# Nanobody design against a Halomonas LysR-type protein

The target was an HTH lysR-type domain-containing protein from Halomonas, possibly a single domain of it: MRAEQVQAFIDVTEHGSFAAAARHTGLKRSTLSAAVNALEDSLGVALFERSGNSLTLTAVGDSVLPDCYRLLTSVSRIKKHCHQHLQGVESQLELPAMTPCPKCFGAR

The starting binder was a 116-residue nanobody (VHH): QVQLQESGGGLVQAGGSLRLSCAASGNISSINIMGWYRQAPGKEREFVAGIGYGYTEYADSVKGRFTISRDNAKNTVYLQMNSLKPEDTAVYYCAALSFRENYDYWGQGTQVTVSS

Predicted complex (target, then binder):
Amino acid sequence: MRAEQVQAFIDVTEHGSFAAAARHTGLKRSTLSAAVNALEDSLGVALFERSGNSLTLTAVGDSVLPDCYRLLTSVSRIKKHCHQHLQGVESQLELPAMTPCPKCFGAR
Amino acid sequence: QVQLQESGGGLVQAGGSLRLSCAASGNISSINIMGWYRQAPGKEREFVAGIGYGYTEYADSVKGRFTISRDNAKNTVYLQMNSLKPEDTAVYYCAALSFRENYDYWGQGTQVTVSS
């Protein structure tokens, strides 16, 4: 199971179809379909109903949504934390970005 | 880009209730989670509640008292705050999170003051 597979499941769920998710994400429909299929294979369950005219979640698909959101939120937090660390290192340059408090700079 | 506008803050006595609203506009289809954070004077901003598709999450300090909900037709998220306590006094910020972007969107905040 890979994070990009869970992301594809969430994208398709939120946009209501593989076609709509592909338009929104800029990914090919086939890429999203392959990611969802790989996720279902690794979990051993179907997450979407395979019959009918419209896309619907299976009962299992609906029940795992909270954990999928928690997973992707954690992935996002890790990426943001690392991005902030790199910004902190880069901001150690001698040039001040902003001095909003003259007292902090002082009469020096 | 996404713009968030909070409303519904104010002054209320302990044990009272308020309902906050957050209207989202712009490129909102990119947003995976909307939620509420709060910041009291001299404290760090803390998570309060979040809502996604079929998903809600609450900070332990507000579970059972606060309820987050969404009106998709109005692109608006609500925070119903019941049994308010003085320690709930803070500026409440609406936030929107995209899993594919490296940044979050924030509203300007709305003041909630709970008097004893």

Residues are numbered sequentially along each chain, not by an antibody scheme. All structures and effects described here were computed, not measured.

The starting site was largely helical. At its center, the target's Y69, L72 and T73 offered a surface for nonpolar packing, met by the binder's I33 (CDR1), Y53 and Y55 (CDR2), and L97 and F99 (CDR3). Around it, the binder's E57, R100 and D104 formed salt bridges with the target's R70, D11 and K80, respectively, while binder S29 and N32 hydrogen-bonded to target H24 and E14.

Each trial mutated the binder and compared it with the baseline, meaning the best design up to that point.

## 1. F99L

Benchmarked against the baseline, the F99L variant ranked lower for predicted binding. In CDR3, F99 had rested against the target's Q7, Y69, L72 and T73. Leucine kept all but Q7, and the shifted pose let binder N102 hydrogen-bond to target S76. A smaller, branched side chain probably covered this surface less well than a flat ring. The baseline stood.

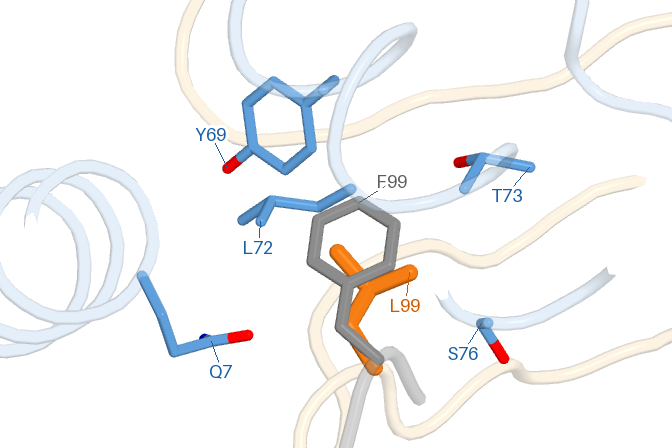
F99L beside target Q7, Y69, L72, T73 and S76, with the old side chain in gray, the new one in orange and target residues in blue. These views use one predicted model apiece and draw its polar contacts as dashes; the discussion ignores those that don't recur across predictions.

## 2. L97F and F99L

With L97F and F99L, the binder was predicted to grip the target worse. L97 had lain against target T73, but phenylalanine there found no stable partner, and L99 touched only target Y69 and L72. Binder N32 gained packing on target E14, and N102 again bonded to target S76. Moving the ring along CDR3 apparently did not replace it at 99, and neither mutation was kept.

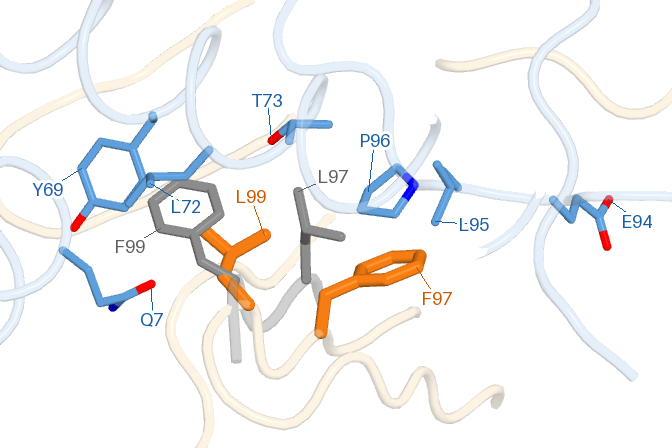
L97F and F99L with target Q7, Y69, L72 and T73.

## 3. D104E

The D104E change in CDR3 increased the binder's predicted affinity. Glutamate preserved the salt bridge to target K80 and also packed against that lysine, while a shift in pose brought binder L97 onto target S76. The extra methylene plausibly let the acid lie along the lysine as well as pair with its charge. D104E entered the baseline.

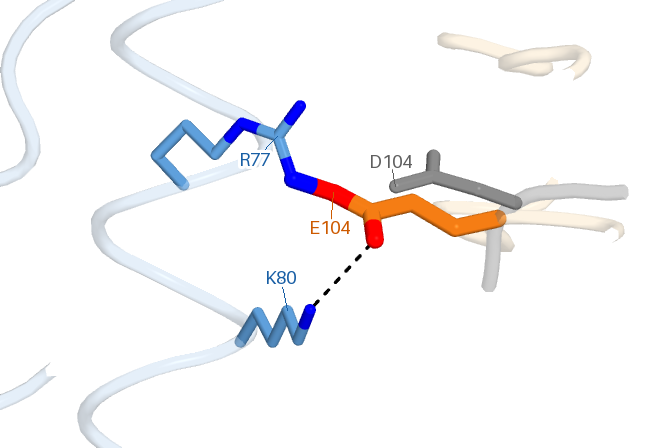
D104E with target R77 and K80.

## 4. F99W

F99W sharply weakened predicted affinity. The variant could not be placed reliably on the target, so there were no new contacts to compare with the phenylalanine's. Tryptophan is aromatic but larger and differently shaped, which suggested that aromatic character alone was not enough here. F99 stayed.

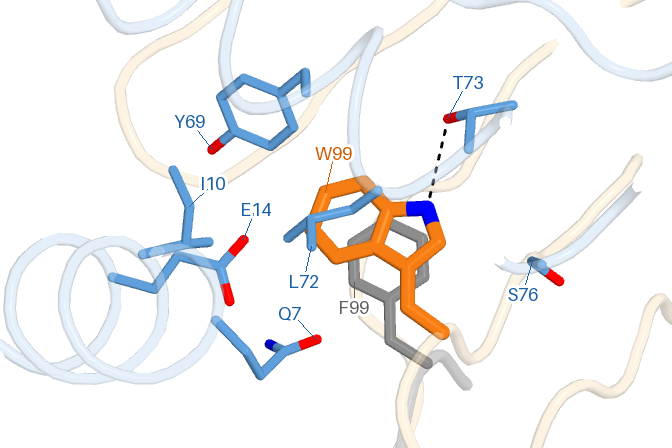
F99W with target Q7, I10, Y69, L72, T73 and S76.

## 5. I33L

The I33L variant ranked about level with the baseline for predicted binding. Like isoleucine, leucine at this CDR1 position leaned on target Y69. It also reached target F105, but binder L97 slipped off target T73, and the gain and loss may have offset each other. I33 was retained.

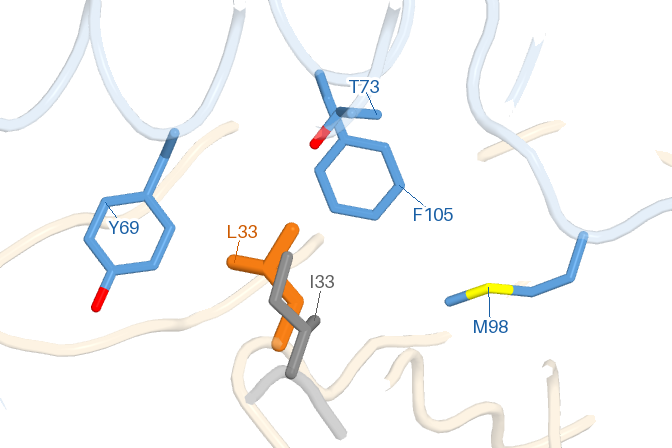
I33L with target Y69, T73, M98 and F105.

## 6. R100S

With R100S, the modelled binder held the target less well. This CDR3 arginine had paired with target D11 and packed against Q7 and T25, whereas the short, neutral serine made no lasting contact. Binder Y37, A95 and L97 moved onto target F105, and L97 left target S76. The new packing apparently could not make up for the arginine, and the baseline was unchanged.

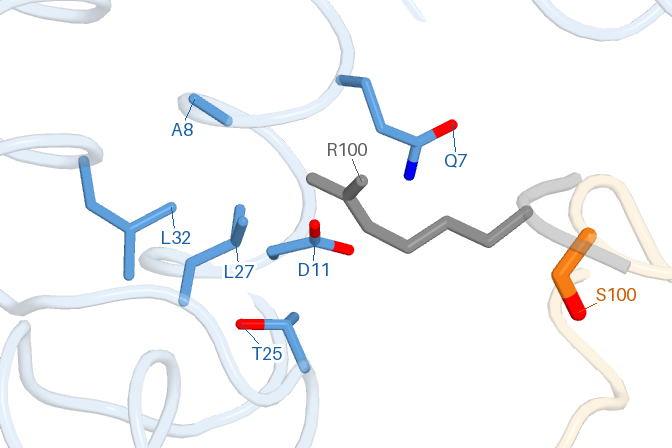
R100S with target Q7, A8, D11 and T25.

## 7. F99N

The F99N change greatly decreased predicted affinity and left no trustworthy pose. Asparagine is small and polar, so it was probably a poor substitute for a ring lying across the target's Y69, L72 and T73. The mutation was discarded.

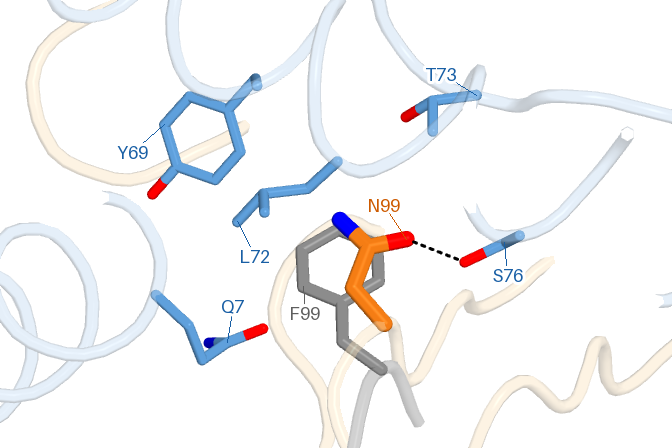
F99N with target Q7, Y69, L72, T73 and S76.

## 8. S29G and F99Y

Together, S29G and F99Y weakened predicted affinity severely, and the binder's position became uncertain. In the baseline, S29 of CDR1 only grazed target H15 and H24, while F99 sat at the center of the site. That made the added hydroxyl at 99 the likelier cause, but this trial could not separate it from the flexibility of glycine at 29. Both were dropped.

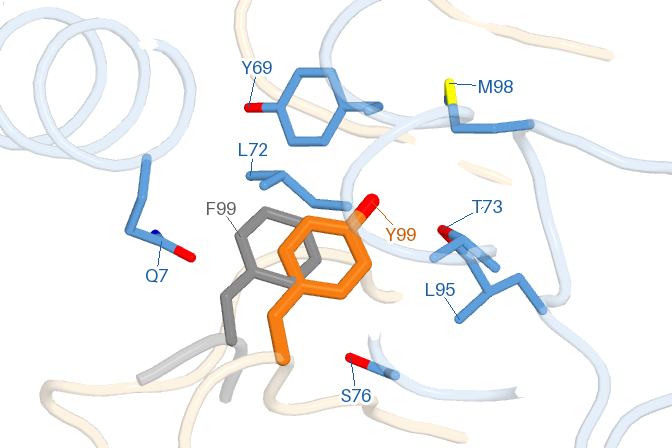
F99Y with target Q7, Y69, L72, T73 and S76.

## 9. S30V and G54R

Measured against the baseline in computation only, the variant carrying S30V and G54R ranked higher for binding. Position 30 in CDR1 had no consistent target contact as either serine or valine. In CDR2, G54 had none either, but arginine there formed a salt bridge with target D62. Binder S29 settled against target H24, and binder Y53 traded target E14 for L65.

The new charge pair was the most visible explanation, though neither mutation was tested alone. Both joined D104E in the baseline.

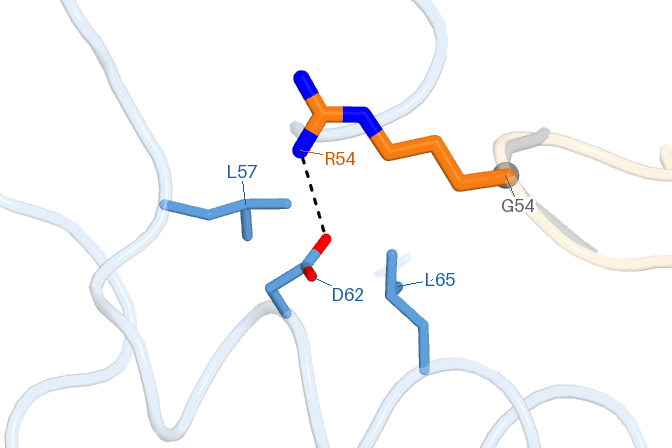
G54R with target L57, D62 and L65.

## 10. F99L

With F99L on the updated baseline, the binder was expected to grip the target much worse. Leucine again kept target Y69, L72 and T73 but missed Q7, and binder N102 bonded to and packed on target S76. This time binder S29 also came away from target H24, suggesting that a change at 99 could disturb another loop's fit. F99 was kept.

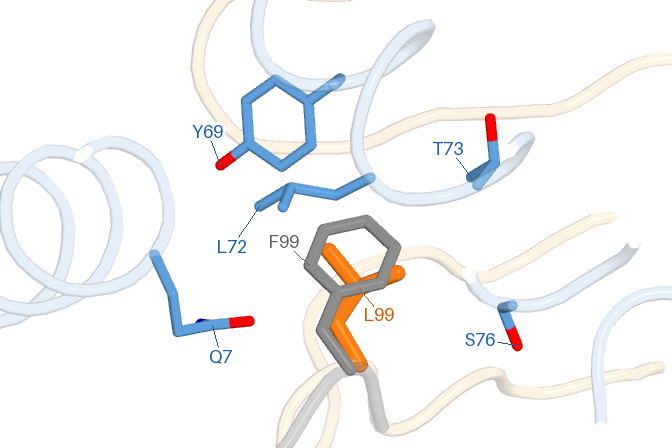
F99L with target Q7, Y69, L72, T73 and S76.

## 11. R100S

On this baseline, R100S caused a large drop in predicted affinity. Serine gave up the salt bridge to target D11 and the packing on Q7, D11 and T25. The shifted binder also lost the contacts of S29 with target H24 and Y53 with target L65. R100 therefore seemed to help hold the whole pose, and it remained.

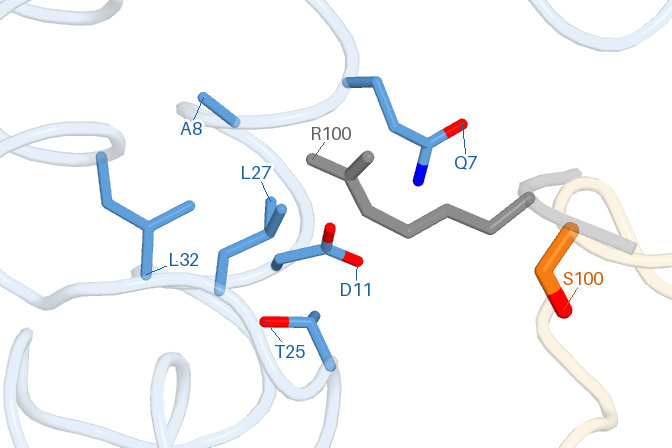
R100S with target Q7, A8, D11 and T25.

## 12. Y53W and F99Q

Y53W with F99Q greatly weakened predicted affinity, and no dependable complex emerged. In CDR2, Y53 had packed on target T13, L65 and Y69, with a backbone hydrogen bond involving Y69. A polar amide at 99 had already fared badly in trial 7, so glutamine may have been enough to cause the loss. The effect of Y53W remained unknown, and neither was adopted.

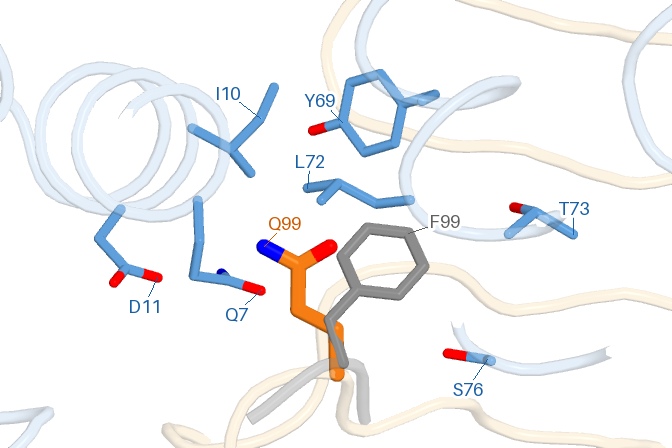
F99Q laid onto the earlier design's pose, with target Q7, Y69, L72 and T73.

## 13. N32P

The N32P variant ranked far below the baseline for predicted binding and had no reliable pose. N32 in CDR1 had hydrogen-bonded to target E14. Proline cannot donate a hydrogen bond and also restricts the backbone, so either the lost bond or a reshaped loop could have been responsible. N32 stayed.

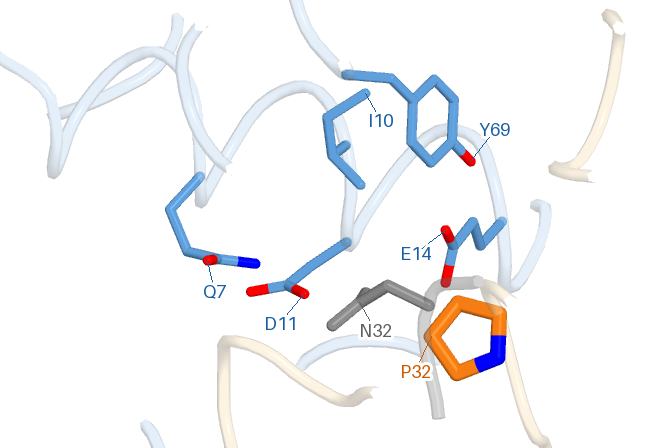
N32P laid onto the earlier design's pose, with target D11, E14 and Y69.

## 14. Y53K and N102D

With Y53K and N102D, the binder's computed grip on the target was weaker. Lysine at 53 hydrogen-bonded to the backbone of target T13 and packed on E14, but abandoned L65 and Y69. In CDR3, D102 formed a salt bridge with target K79, which N102 had only packed against. Binder F99 moved from target Q7 to I10, and S29 lost target H24.

The new polar contacts may have been worth less than the tyrosine's packing, although the mutations were not tested separately. The baseline stood.

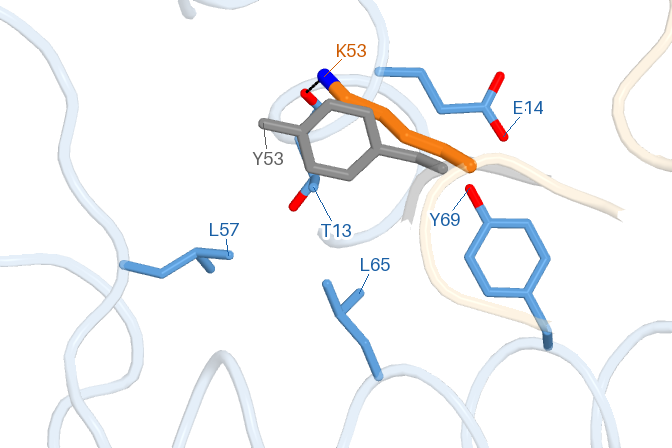
Y53K with target T13, E14, L65 and Y69.

## 15. F99Y

F99Y alone decreased predicted affinity sharply and left the pose unresolved. Tyrosine differs from phenylalanine only by a hydroxyl, which may have lacked room or a hydrogen-bond partner near target Y69, L72 and T73. This mutation was thus sufficient to account for the result of trial 8, albeit on a different baseline. It was not kept.

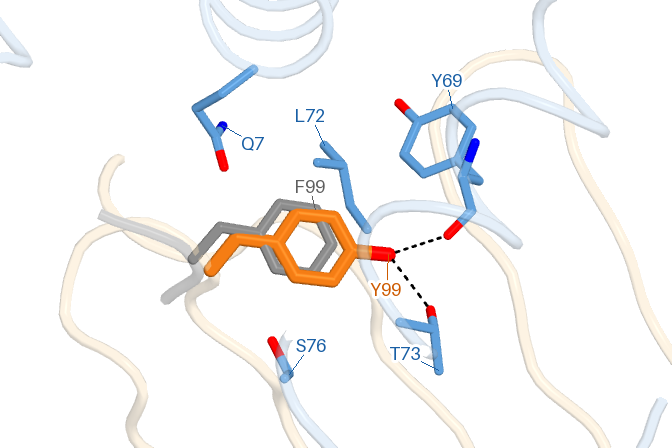
F99Y with target Q7, Y69, L72, T73 and S76.

## 16. R100K

R100K weakened predicted affinity by a wide margin. Lysine kept the positive charge but only brushed target H24, losing the arginine's contacts with Q7, D11 and T25. As in trial 11, binder S29 and Y53 lost their packing on target H24 and L65. The salt bridge to D11 appeared to need arginine's reach and broad guanidinium group, so R100 was retained.

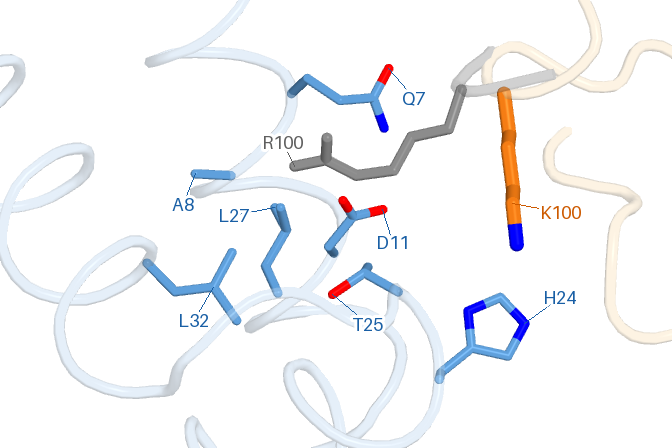
R100K with target Q7, D11, H24 and T25.

## 17. G52F

The G52F variant ranked above the baseline for predicted binding. Glycine at this CDR2 position had scarcely reached target Y69, whereas phenylalanine packed against it. Binder Y55 left Y69, gaining packing on target L65 and hydrogen bonds to the side chain and backbone of D62. Binder Y53 lost its backbone hydrogen bond with Y69.

The new ring seemed to take over part of the coverage of Y69, freeing Y55 for other contacts. G52F was carried forward.

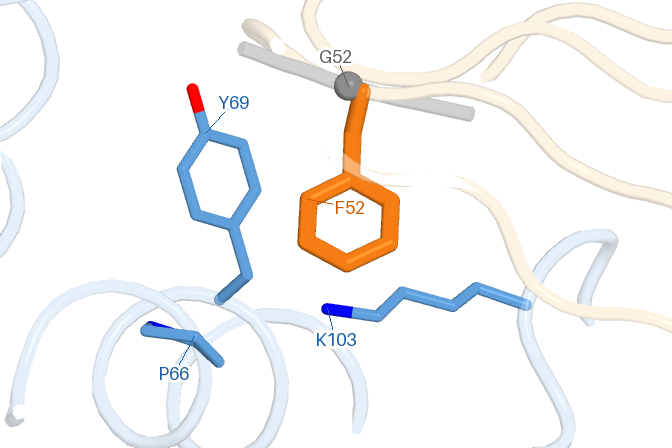
G52F with target P66, Y69 and K103.

## 18. F99W and R100F

With F99W and R100F, the binder was predicted to hold the target far worse. Tryptophan kept the phenylalanine's contacts with target Y69, L72 and T73, added I10 and S76, and hydrogen-bonded to T73. F100, however, had no stable contact, forfeiting the D11 salt bridge and the packing on Q7 and T25. Binder N32 also lost its bond to target E14.

Changes at each position had been costly alone, so the loss could not be assigned to either. Wider contact at 99 did not rescue the pair, and both were dropped.

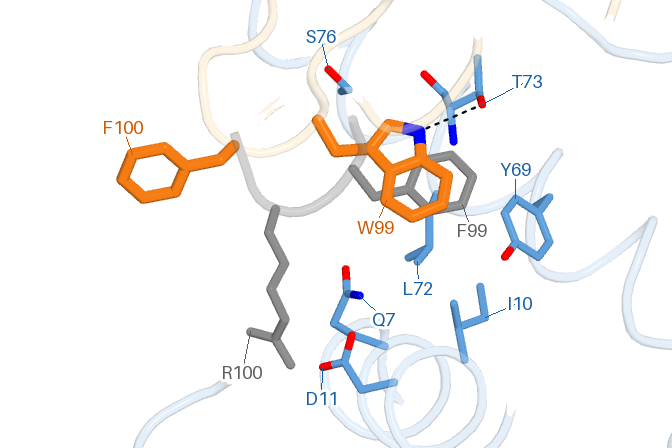
F99W and R100F with target Q7, I10, D11, Y69, L72, T73 and S76.

## 19. A96V

The A96V change in CDR3 decreased predicted affinity. Neither alanine nor valine touched the target consistently. The pose shifted, adding packing of binder F47, F52 and Y53 on target C104, F105 and E14, respectively. These contacts did not explain the decline, and A96 was kept.

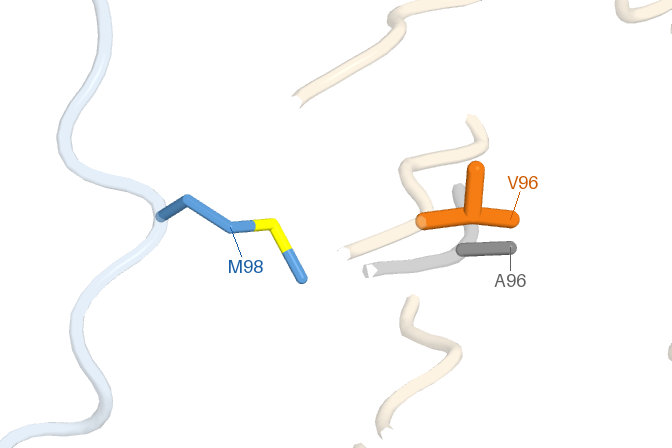
A96V with target M98.

## The resulting design

The best design came from trial 17. It carried S30V, G52F, G54R and D104E, had a confidently modelled interface, and ranked far above the start for predicted binding.

Its sequence was: QVQLQESGGGLVQAGGSLRLSCAASGNISVINIMGWYRQAPGKEREFVAGIFYRYTEYADSVKGRFTISRDNAKNTVYLQMNSLKPEDTAVYYCAALSFRENYEYWGQGTQVTVSS

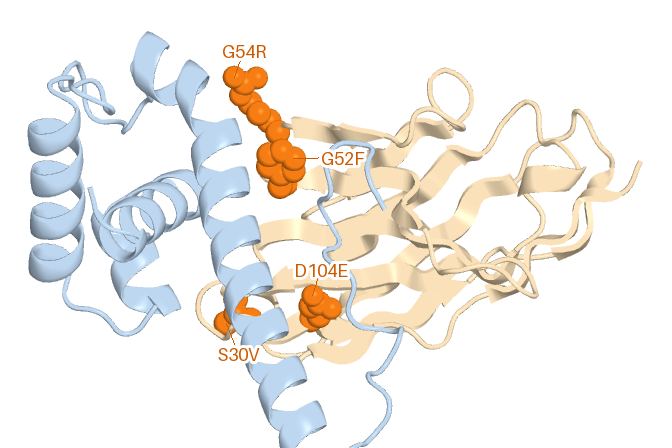
The whole final complex, with the target in pale blue, the binder in pale orange and the side chains that differ from the start as orange spheres.

## What the predictions favor against this target

The predictions favor nonpolar and aromatic cover over the target's Y69, L72 and T73. Binder position 99 was best as phenylalanine, with leucine, tryptophan, tyrosine and asparagine all faring worse. Target Y69 was also covered by the binder's F52, Y53 and I33, where leucine served about equally well, and binder L97 lay on T73.

Around that center, they favor long charged side chains matched to the target's charges. Arginine at binder 100 paired with D11, and lysine could not stand in for it. Glutamate at 104 suited K80 better than aspartate did. R54, introduced together with V30, paired with D62, and binder N32 and Y55 supplied hydrogen bonds to E14 and D62. The salt bridge from binder E57 to R70 and the packing of framework Y37 and F47 on the target's P100–P102 loop were present but never tested directly.

The predictions argue against replacing binder F99 or R100, placing proline at 32, or enlarging A96 to valine. The gains came from variants that extended contact at positions 52, 54 and 104 while leaving F99 and R100 in place.